The starting design is a 65-residue minibinder that lays two helices against a transglutaminase-like domain-containing protein from Bacteria candidate phyla.

Target sequence: MNKQIKKYLKSGQQTEITPKIIEIASTFKNEGLELIFEMLQWVQKNIKDTDSVEFKKKFFRKRTADEIIKSKVTTGCTDYALVFIAFARVRKIPTVYVEAIRRKWLDIGDEKYIEGHIFAECFIDSKWYIVNPEEGAIQIAYHQFVIFDKGLDSWNIGIKKFNDLKNKFLKFKEEYRKKKS

Starting binder: MSKKKRRQRRSLIRLLLHLLNRLRRAIEKRKNSPNMSPEDREDLEEEIRELIEEIKEAIEMIKKI

Folding the sequences together gives this model.
């Protein structure tokens, strides 16, 4: 396994591996893509969204995978992905955190309403598979999404609060639109 | 066929079945949601097209094993 792939076996600070994460990940029985589906099923069943706007504002990109697991509450697509990625790496699957931006927002979207999504990429049997932990899905292409950045987790790519996301996405949108001109 | 290739083929068939199920659900949603907003309907139609493309690609990946 080459060095570029092996780096995605490492934990980031937001995806730090803890005894709780090891305990849960050890219960999964499958391999390969079946293991990916098993982990997605666990996340979907055990981590639930909340209607609390206050909670979502307070904890946006603020929690580790361990904290999310212990609370059993997600603030959105990032939190589903962080838990999934932590499990996948414990199971020795090189796994990338992928920050993506909806192409429609880059082209014509209101700068007030940012449209992004978090995917993971898993390396299995010499191929990368795109995983959507929030939707419990595996897919082959990004389609309507443009990749903004890849890393170990949100903190690793420099996004720890909403203003980090907003500022980086707006700058990317400016550069994206210049290249299309 | 090697043991690795047989495992890979089974995994790709599993992925194909997953994509087919997602397509079935999307078509069912289209049928059962006549009052969907124009924007939501456009997004759903695009999802359906994307799933069809992915199903075709999954089949090609299986053929190449």
């Amino acid at each position: 396994m080459n060095k570029q792939i092996k780096k995605y076996l490492k934990s980031g600070q937001q995806t730090e591996i803890t005894p709780k994460i090891i305990e849960i990940a050890s219960t999964f029985k499958n391999e390969g893509l079946e293991l990916i589906f098993e982990m997605l099923q666990w996340v979907q069943k055990n981590i639930k969204d909340t209607d609390s706007v206050e909670f979502k504002k307070k904890f946006f990109r603020k929690r580790t995978a361990d904290e999310i697991i212990k609370s059993k509450v997600t603030t959105g697509c990032t939190d589903y992905a962080l838990v999934f990625i932590a499990f996948a790496r414990v199971r020795k699957i090189p796994t990338v955190y992928v920050e993506a931006i909806r192409r429609k927002w880059l082209d014509i979207g209101d700068e007030k309403y940012i449209e992004g999504h978090i995917f993971a990429e898993c390396f299995i049997d010499s191929k990368w598979y795109i995983v959507n932990p929030e939707e419990g899905a595996i897919q082959i292409a990004y389609h309507q999404f443009v990749i903004f950045d890849k890393g170990l987790d949100s903190w690793n790519i420099g996004i720890k609060k909403f203003n980090d996301l907003k500022n980086k996405f707006l700058k990317f949108k400016e550069e994206y639109r210049k290249k299309k001109s | 066929m090697s043991k690795k290739k047989r495992r890979q083929r089974r995994s790709l068939i599993r992925l194909l079945l997953h994509l087919l199920n997602r397509l079935r659900r999307a078509i069912e949603k289209r049928k059962n949601s006549p009052n969907m907003s124009p924007e939501d309907r456009e997004d759903l139609e695009e999802e359906i097209r994307e799933l069809i493309e992915e199903i075709k690609e999954a089949i090609e990946m299986i053929k190449k094993i």

On the binder's first helix, Leu15 sits against target Tyr129, Ile138 and Ile140, Arg14 forms a salt bridge with target Glu34, and His18 and Arg22 hydrogen-bond to the backbone of Ile138. On the second, Glu54 hydrogen-bonds to target His143 and the backbone of Ile140 and Ala141. All structures here, and all gains, losses and neutral effects, are computed rather than measured. Each trial mutates the best design so far, called the parent.

What do L19A+R22F+E39L do? Computed binding goes down. Phe22 trades arginine's backbone hydrogen bond for contact with target Glu135 and Gln139, Leu39 reaches target Ile108, and Ala19 loses a marginal contact. The binder also shifts, making the cause hard to assign.

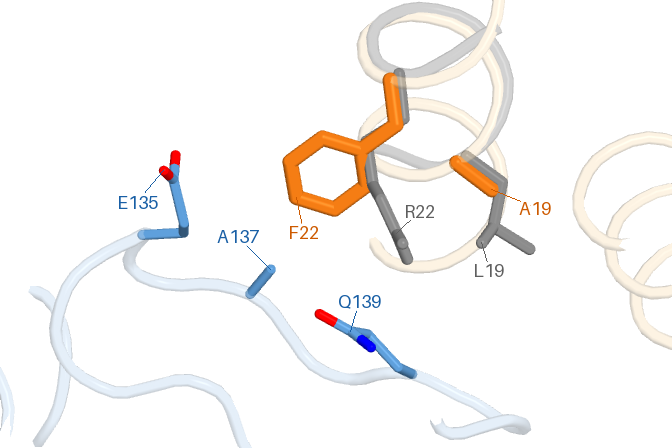
R22F and L19A near target Glu135, Ala137 and Gln139, with the old binder laid onto the new pose (old side chains gray, new orange, target blue). Here and below, any dashes link polar atoms that lie close in one sampled model; the text counts only contacts that most of the models share.

How do L12R+R14K+R22P fare? Predicted affinity is far lower. Arg12 only grazes target Tyr129, Lys14 lacks the salt bridge to target Glu34, and Pro22 loses the bond to target Ile138. Proline probably disturbs the first helix as well.

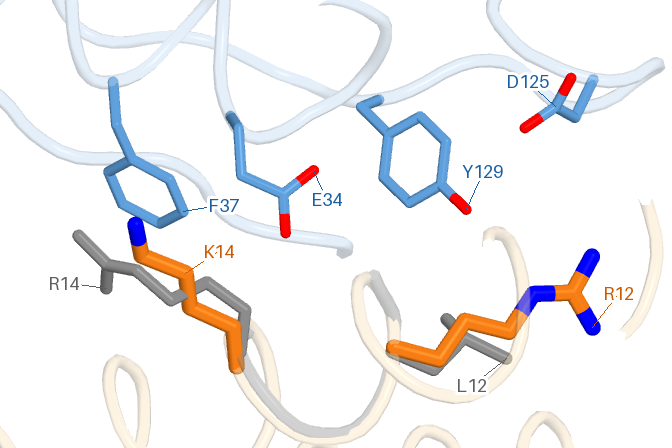
R14K and L12R with target Glu34, Phe37, Asp125 and Tyr129.

What about P38R+D40K+E57M? They are predicted to be beneficial, and this design becomes the parent. Binder positions 38 and 40 make no lasting target contact before or after. Met57 lies against target Ile140 as the glutamate did, and may be a more suitable, nonpolar neighbor, though its share is not isolated.

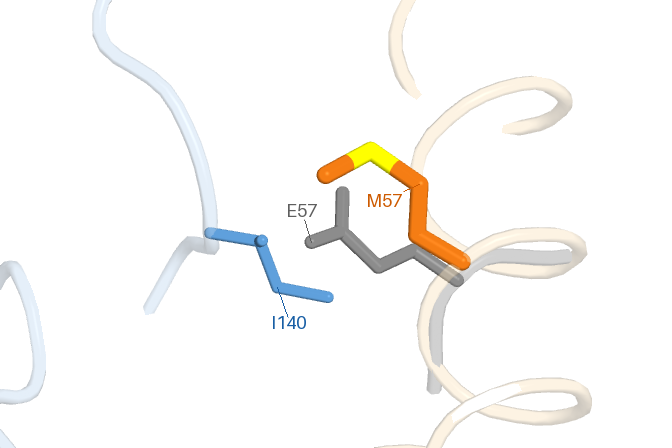
E57M beside target Ile140.

What happens with L15F+E53L+E54I? Computed binding drops sharply, and the binder cannot be placed reliably. Isoleucine cannot make the side-chain hydrogen bonds of binder Glu54, and phenylalanine may crowd the target patch that held Leu15.

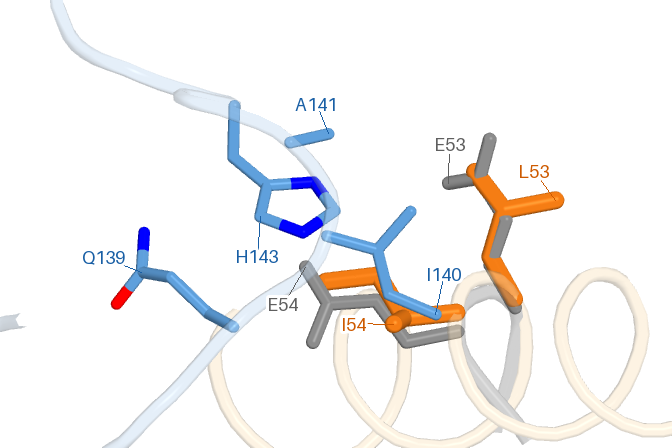
E54I and E53L, laid onto the parent's pose, with target Gln139, Ile140, Ala141 and His143.

Where do H18F+E54M+M57W lead? To much lower predicted affinity, with no dependable pose. Binder His18 and Glu54 both hydrogen-bonded to the target backbone, so each helix has probably lost an anchor.

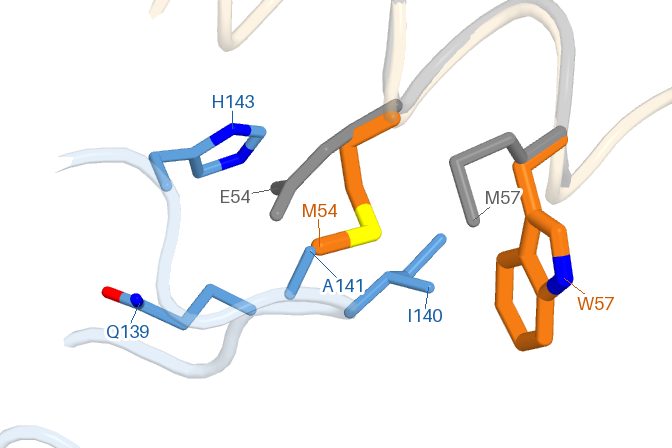
E54M and M57W, laid onto the parent's pose, with target Gln139, Ile140, Ala141 and His143.

How do H18M+E39Q+M57Y compare? They are predicted to be strongly deleterious. Met18 keeps histidine's contacts with target Phe37, Ala137 and Ile138 but not its hydrogen bond, hinting that packing alone is insufficient. Tyr57 still meets target Ile140, however, while binder Leu15 loses it, so crowding could also contribute.

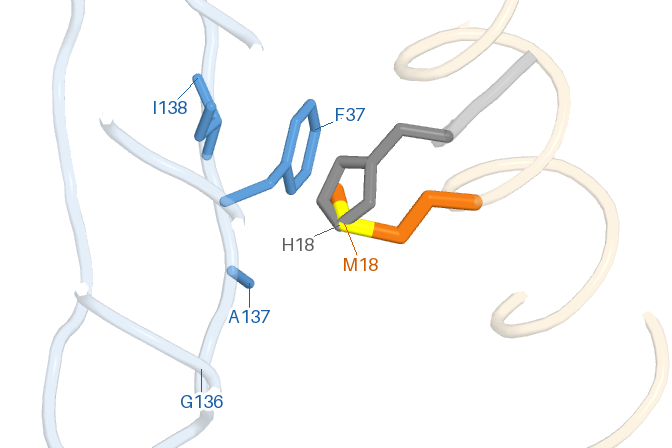
H18M with target Phe37, Gly136, Ala137 and Ile138.

What comes of R7N+S11W+H18F? Computed binding goes down steeply. Trp11 adds contact with target Glu34, but Asn7 gives up the parent's salt bridge to target Asp125, and Phe18 loses the bond to target Ile138. The extra packing apparently cannot replace those polar links.

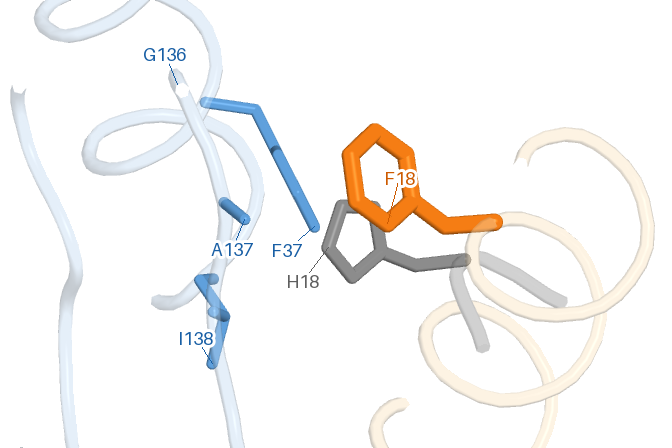
H18F with target Phe37, Gly136, Ala137 and Ile138.

And R7S+R14K+M57F? Predicted affinity is far lower. Ser7 cannot form the salt bridge to target Asp125. Lys14 keeps its pairing with target Glu34 but leaves Phe37, and binder Phe57 stays on target Ile140. The lost bridge is a plausible cause, as is the bulky ring at 57.

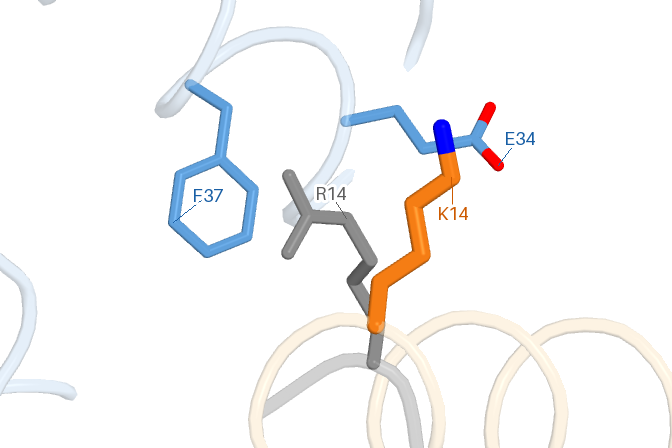
R14K beside target Glu34 and Phe37.

What is the effect of R14N+R22E+E50Y? A large fall in computed binding. Asn14 holds target Glu34 with only a hydrogen bond, and Glu22 loses touch with target Ala137 and Ile138. Tyr50 extends its contact to target Gln144, which does not rescue the combination.

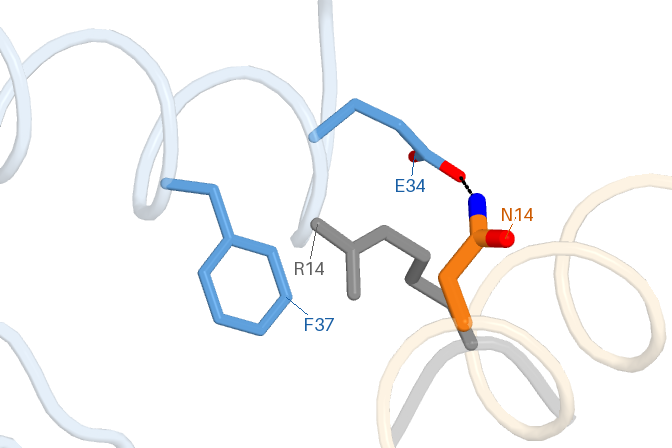
R14N beside target Glu34 and Phe37.

How does the parent respond to E50K+A58S? Its predicted affinity falls. Lys50 still rests on target His143, and Ser58, like alanine, only brushes target Ile140. The contacts do not explain the decline.

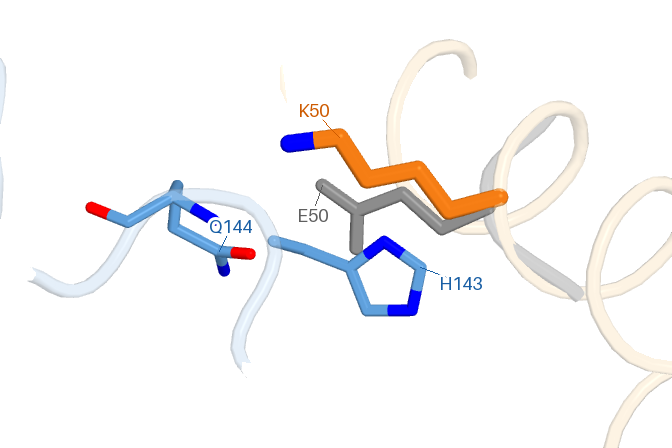
E50K near target His143 and Gln144.

What do K4Y+S11L+E54W bring? They are predicted to be highly deleterious, and no trustworthy pose emerges. The replaced residues include Lys4, which hydrogen-bonded to target Ser126, and Glu54, whose backbone bonds a tryptophan is unlikely to reproduce.

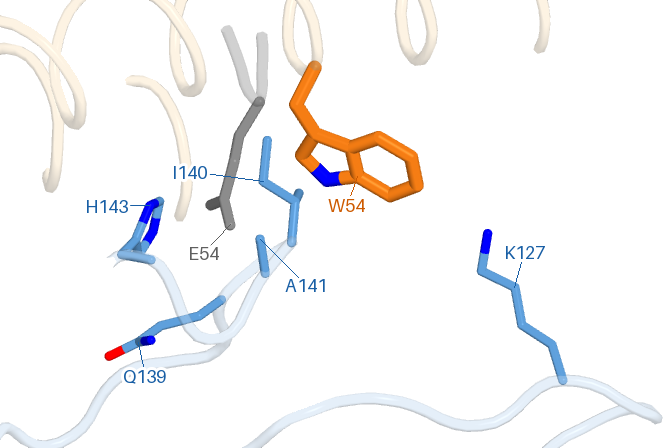
E54W with target Lys127, Gln139, Ile140, Ala141 and His143.

How about L19E+E54F? Computed binding is much weaker, and the pose is again uncertain. Glu19 puts a charge near the target's nonpolar Ile138 and Ile140. Every design with a hydrophobic residue at binder position 54 has lacked a reliable pose, which implicates that position, although it never changed alone.

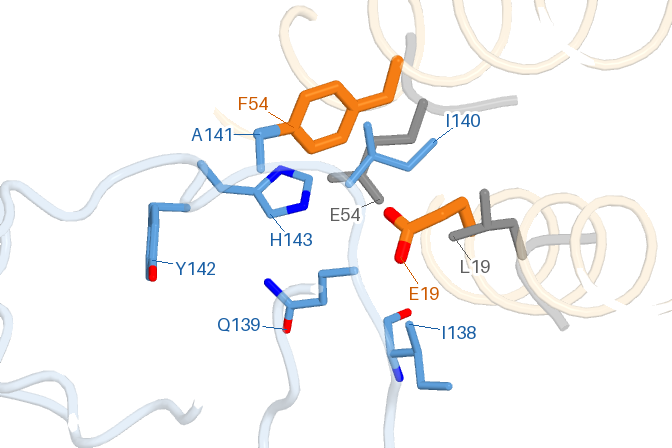
E54F and L19E with target residues Ile138 through His143.

What follows from K4L+S11Q? Computed binding goes up, and both mutations join the parent. Ser11 touched only target Leu33, whereas the longer Gln11 also reaches Gly32 and Ile124 and hydrogen-bonds to Asp125 and the Leu33 backbone. Leu4 exchanges a bond to target Ser126 for packing against Asp125, where binder Arg7 and Gln8 now settle too. This closer fit probably outweighs the loss of binder Arg22's backbone bond, but neither mutation can be credited alone.

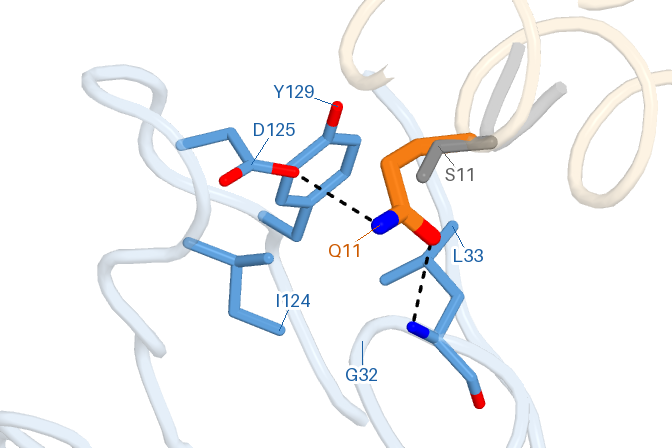
S11Q among target Gly32, Leu33, Ile124, Asp125 and Tyr129.

Where do L4A+A58Q+M61F take this parent? Predicted affinity ends up far lower. Ala4 no longer reaches target Asp125, and binder Gln8 loses its hold on Asp125 and Lys127, suggesting that this end of the helix loosens. Phe61 contacts target Lys127 instead of Ile140, while Gln58 remains peripheral.

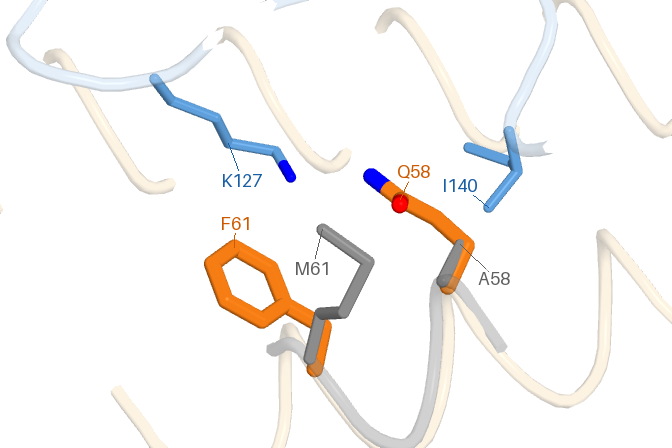
M61F and A58Q near target Lys127 and Ile140.

What results from Q11N+E50N+M61Q? The set is predicted to be neutral, so the parent stays. Asn11 keeps the bond to target Asp125 with less packing, and Gln61 mostly withdraws from target Ile140. Asn50 gains hydrogen bonds to target His143 and Gln144, which may compensate.

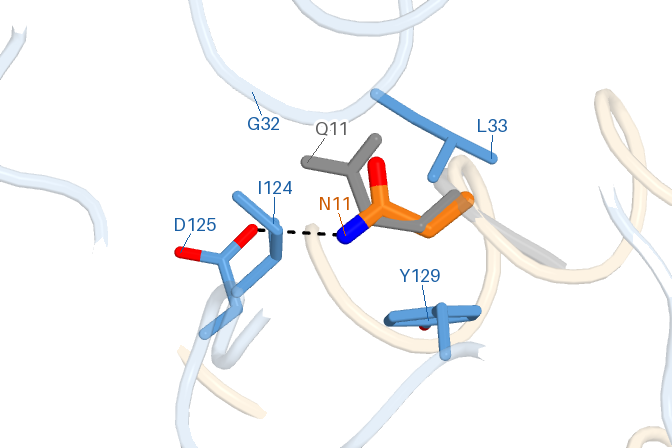
Q11N among target Gly32, Leu33, Ile124, Asp125 and Tyr129.

How do R14D+E54D turn out? Computed binding is about the same, and the parent is kept. Asp54, though shorter, preserves the hydrogen bonds to target Ile140, Ala141 and His143, supporting the idea that the carboxylate is what matters. Asp14 replaces a salt bridge with a like charge near target Glu34. That tolerance suggests the earlier losses involving binder Arg14 owed much to the accompanying mutations.

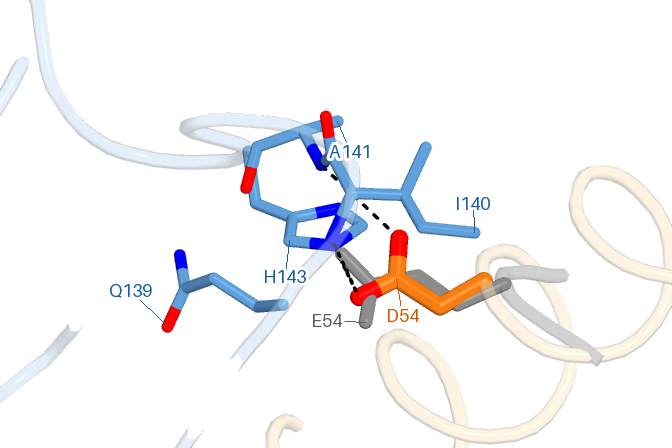
E54D with target Gln139, Ile140, Ala141 and His143.

What do R7W+Q11N+E46K change? Predicted affinity is much lower. Trp7 loses the salt bridge to target Asp125, and Lys46 touches target Gln144 without glutamate's hydrogen bond. Since Asn11 was tolerated earlier, the other two mutations are the likelier causes.

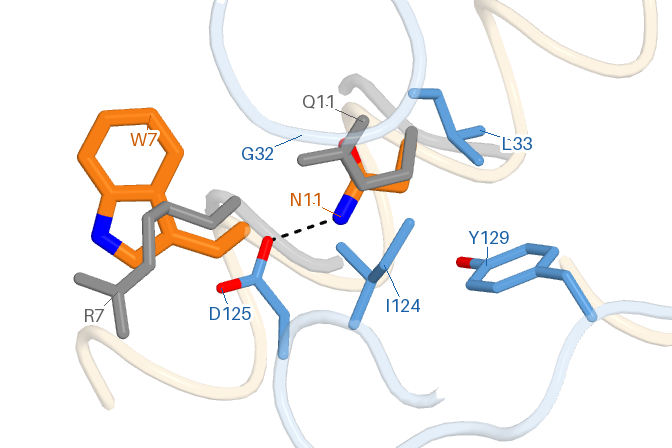
Q11N and R7W with target Gly32, Leu33, Ile124, Asp125 and Tyr129.

And Q11N+M57Q? Computed binding hardly moves, and neither is carried forward. Asn11 hydrogen-bonds to target Leu33 and Asp125, while Gln57 lies against target Ile140. Position 57 therefore seems not to require a strictly nonpolar side chain.

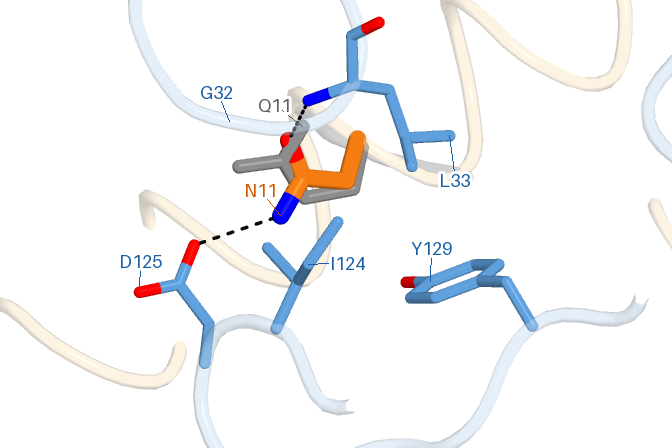
Q11N near target Gly32, Leu33, Ile124, Asp125 and Tyr129.

The best design overall carries K4L+S11Q+P38R+D40K+E57M. Its predicted affinity is far higher than the starting design's, and its interface is modelled with confidence.

Final binder: MSKLKRRQRRQLIRLLLHLLNRLRRAIEKRKNSPNMSREKREDLEEEIRELIEEIKMAIEMIKKI

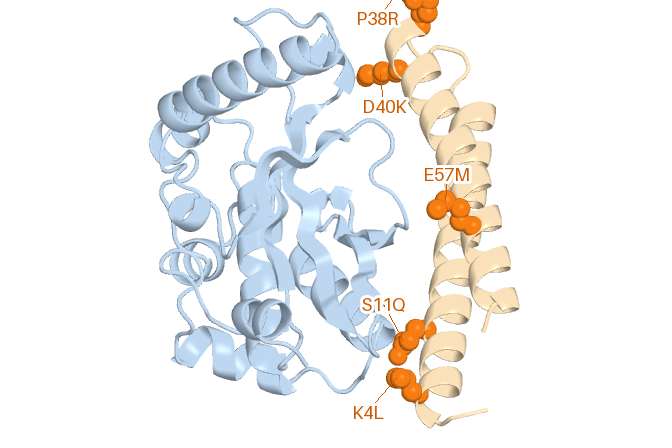
The final complex, with the target pale blue, the binder pale orange and the mutated side chains as orange spheres.

For this target, the predictions favor hydrogen bonds to exposed backbone around a modest hydrophobic patch. The clearest preference is for a carboxylate, Glu or Asp, at binder position 54, facing target Ile140, Ala141 and His143. They also favor keeping His18 bonded to target Ile138 and Arg7 paired with target Asp125, although these inferences rest on combined mutations. An amide at binder position 11, Gln or Asn, links target Leu33 and Asp125, with Leu4 and Gln8 packing alongside. Binder Leu15 and a flexible Met or Gln at 57 cover target Ile140, while positions 14, 50 and 61 accept at least some polar substitutions.

The predictions argue against hydrophobic replacements at 18 or 54, aromatic rings at 57, and replacing Arg7 or Arg22, each of which appeared only in designs with lower computed binding. Here, keeping a well-placed polar group generally looks more promising than adding bulk.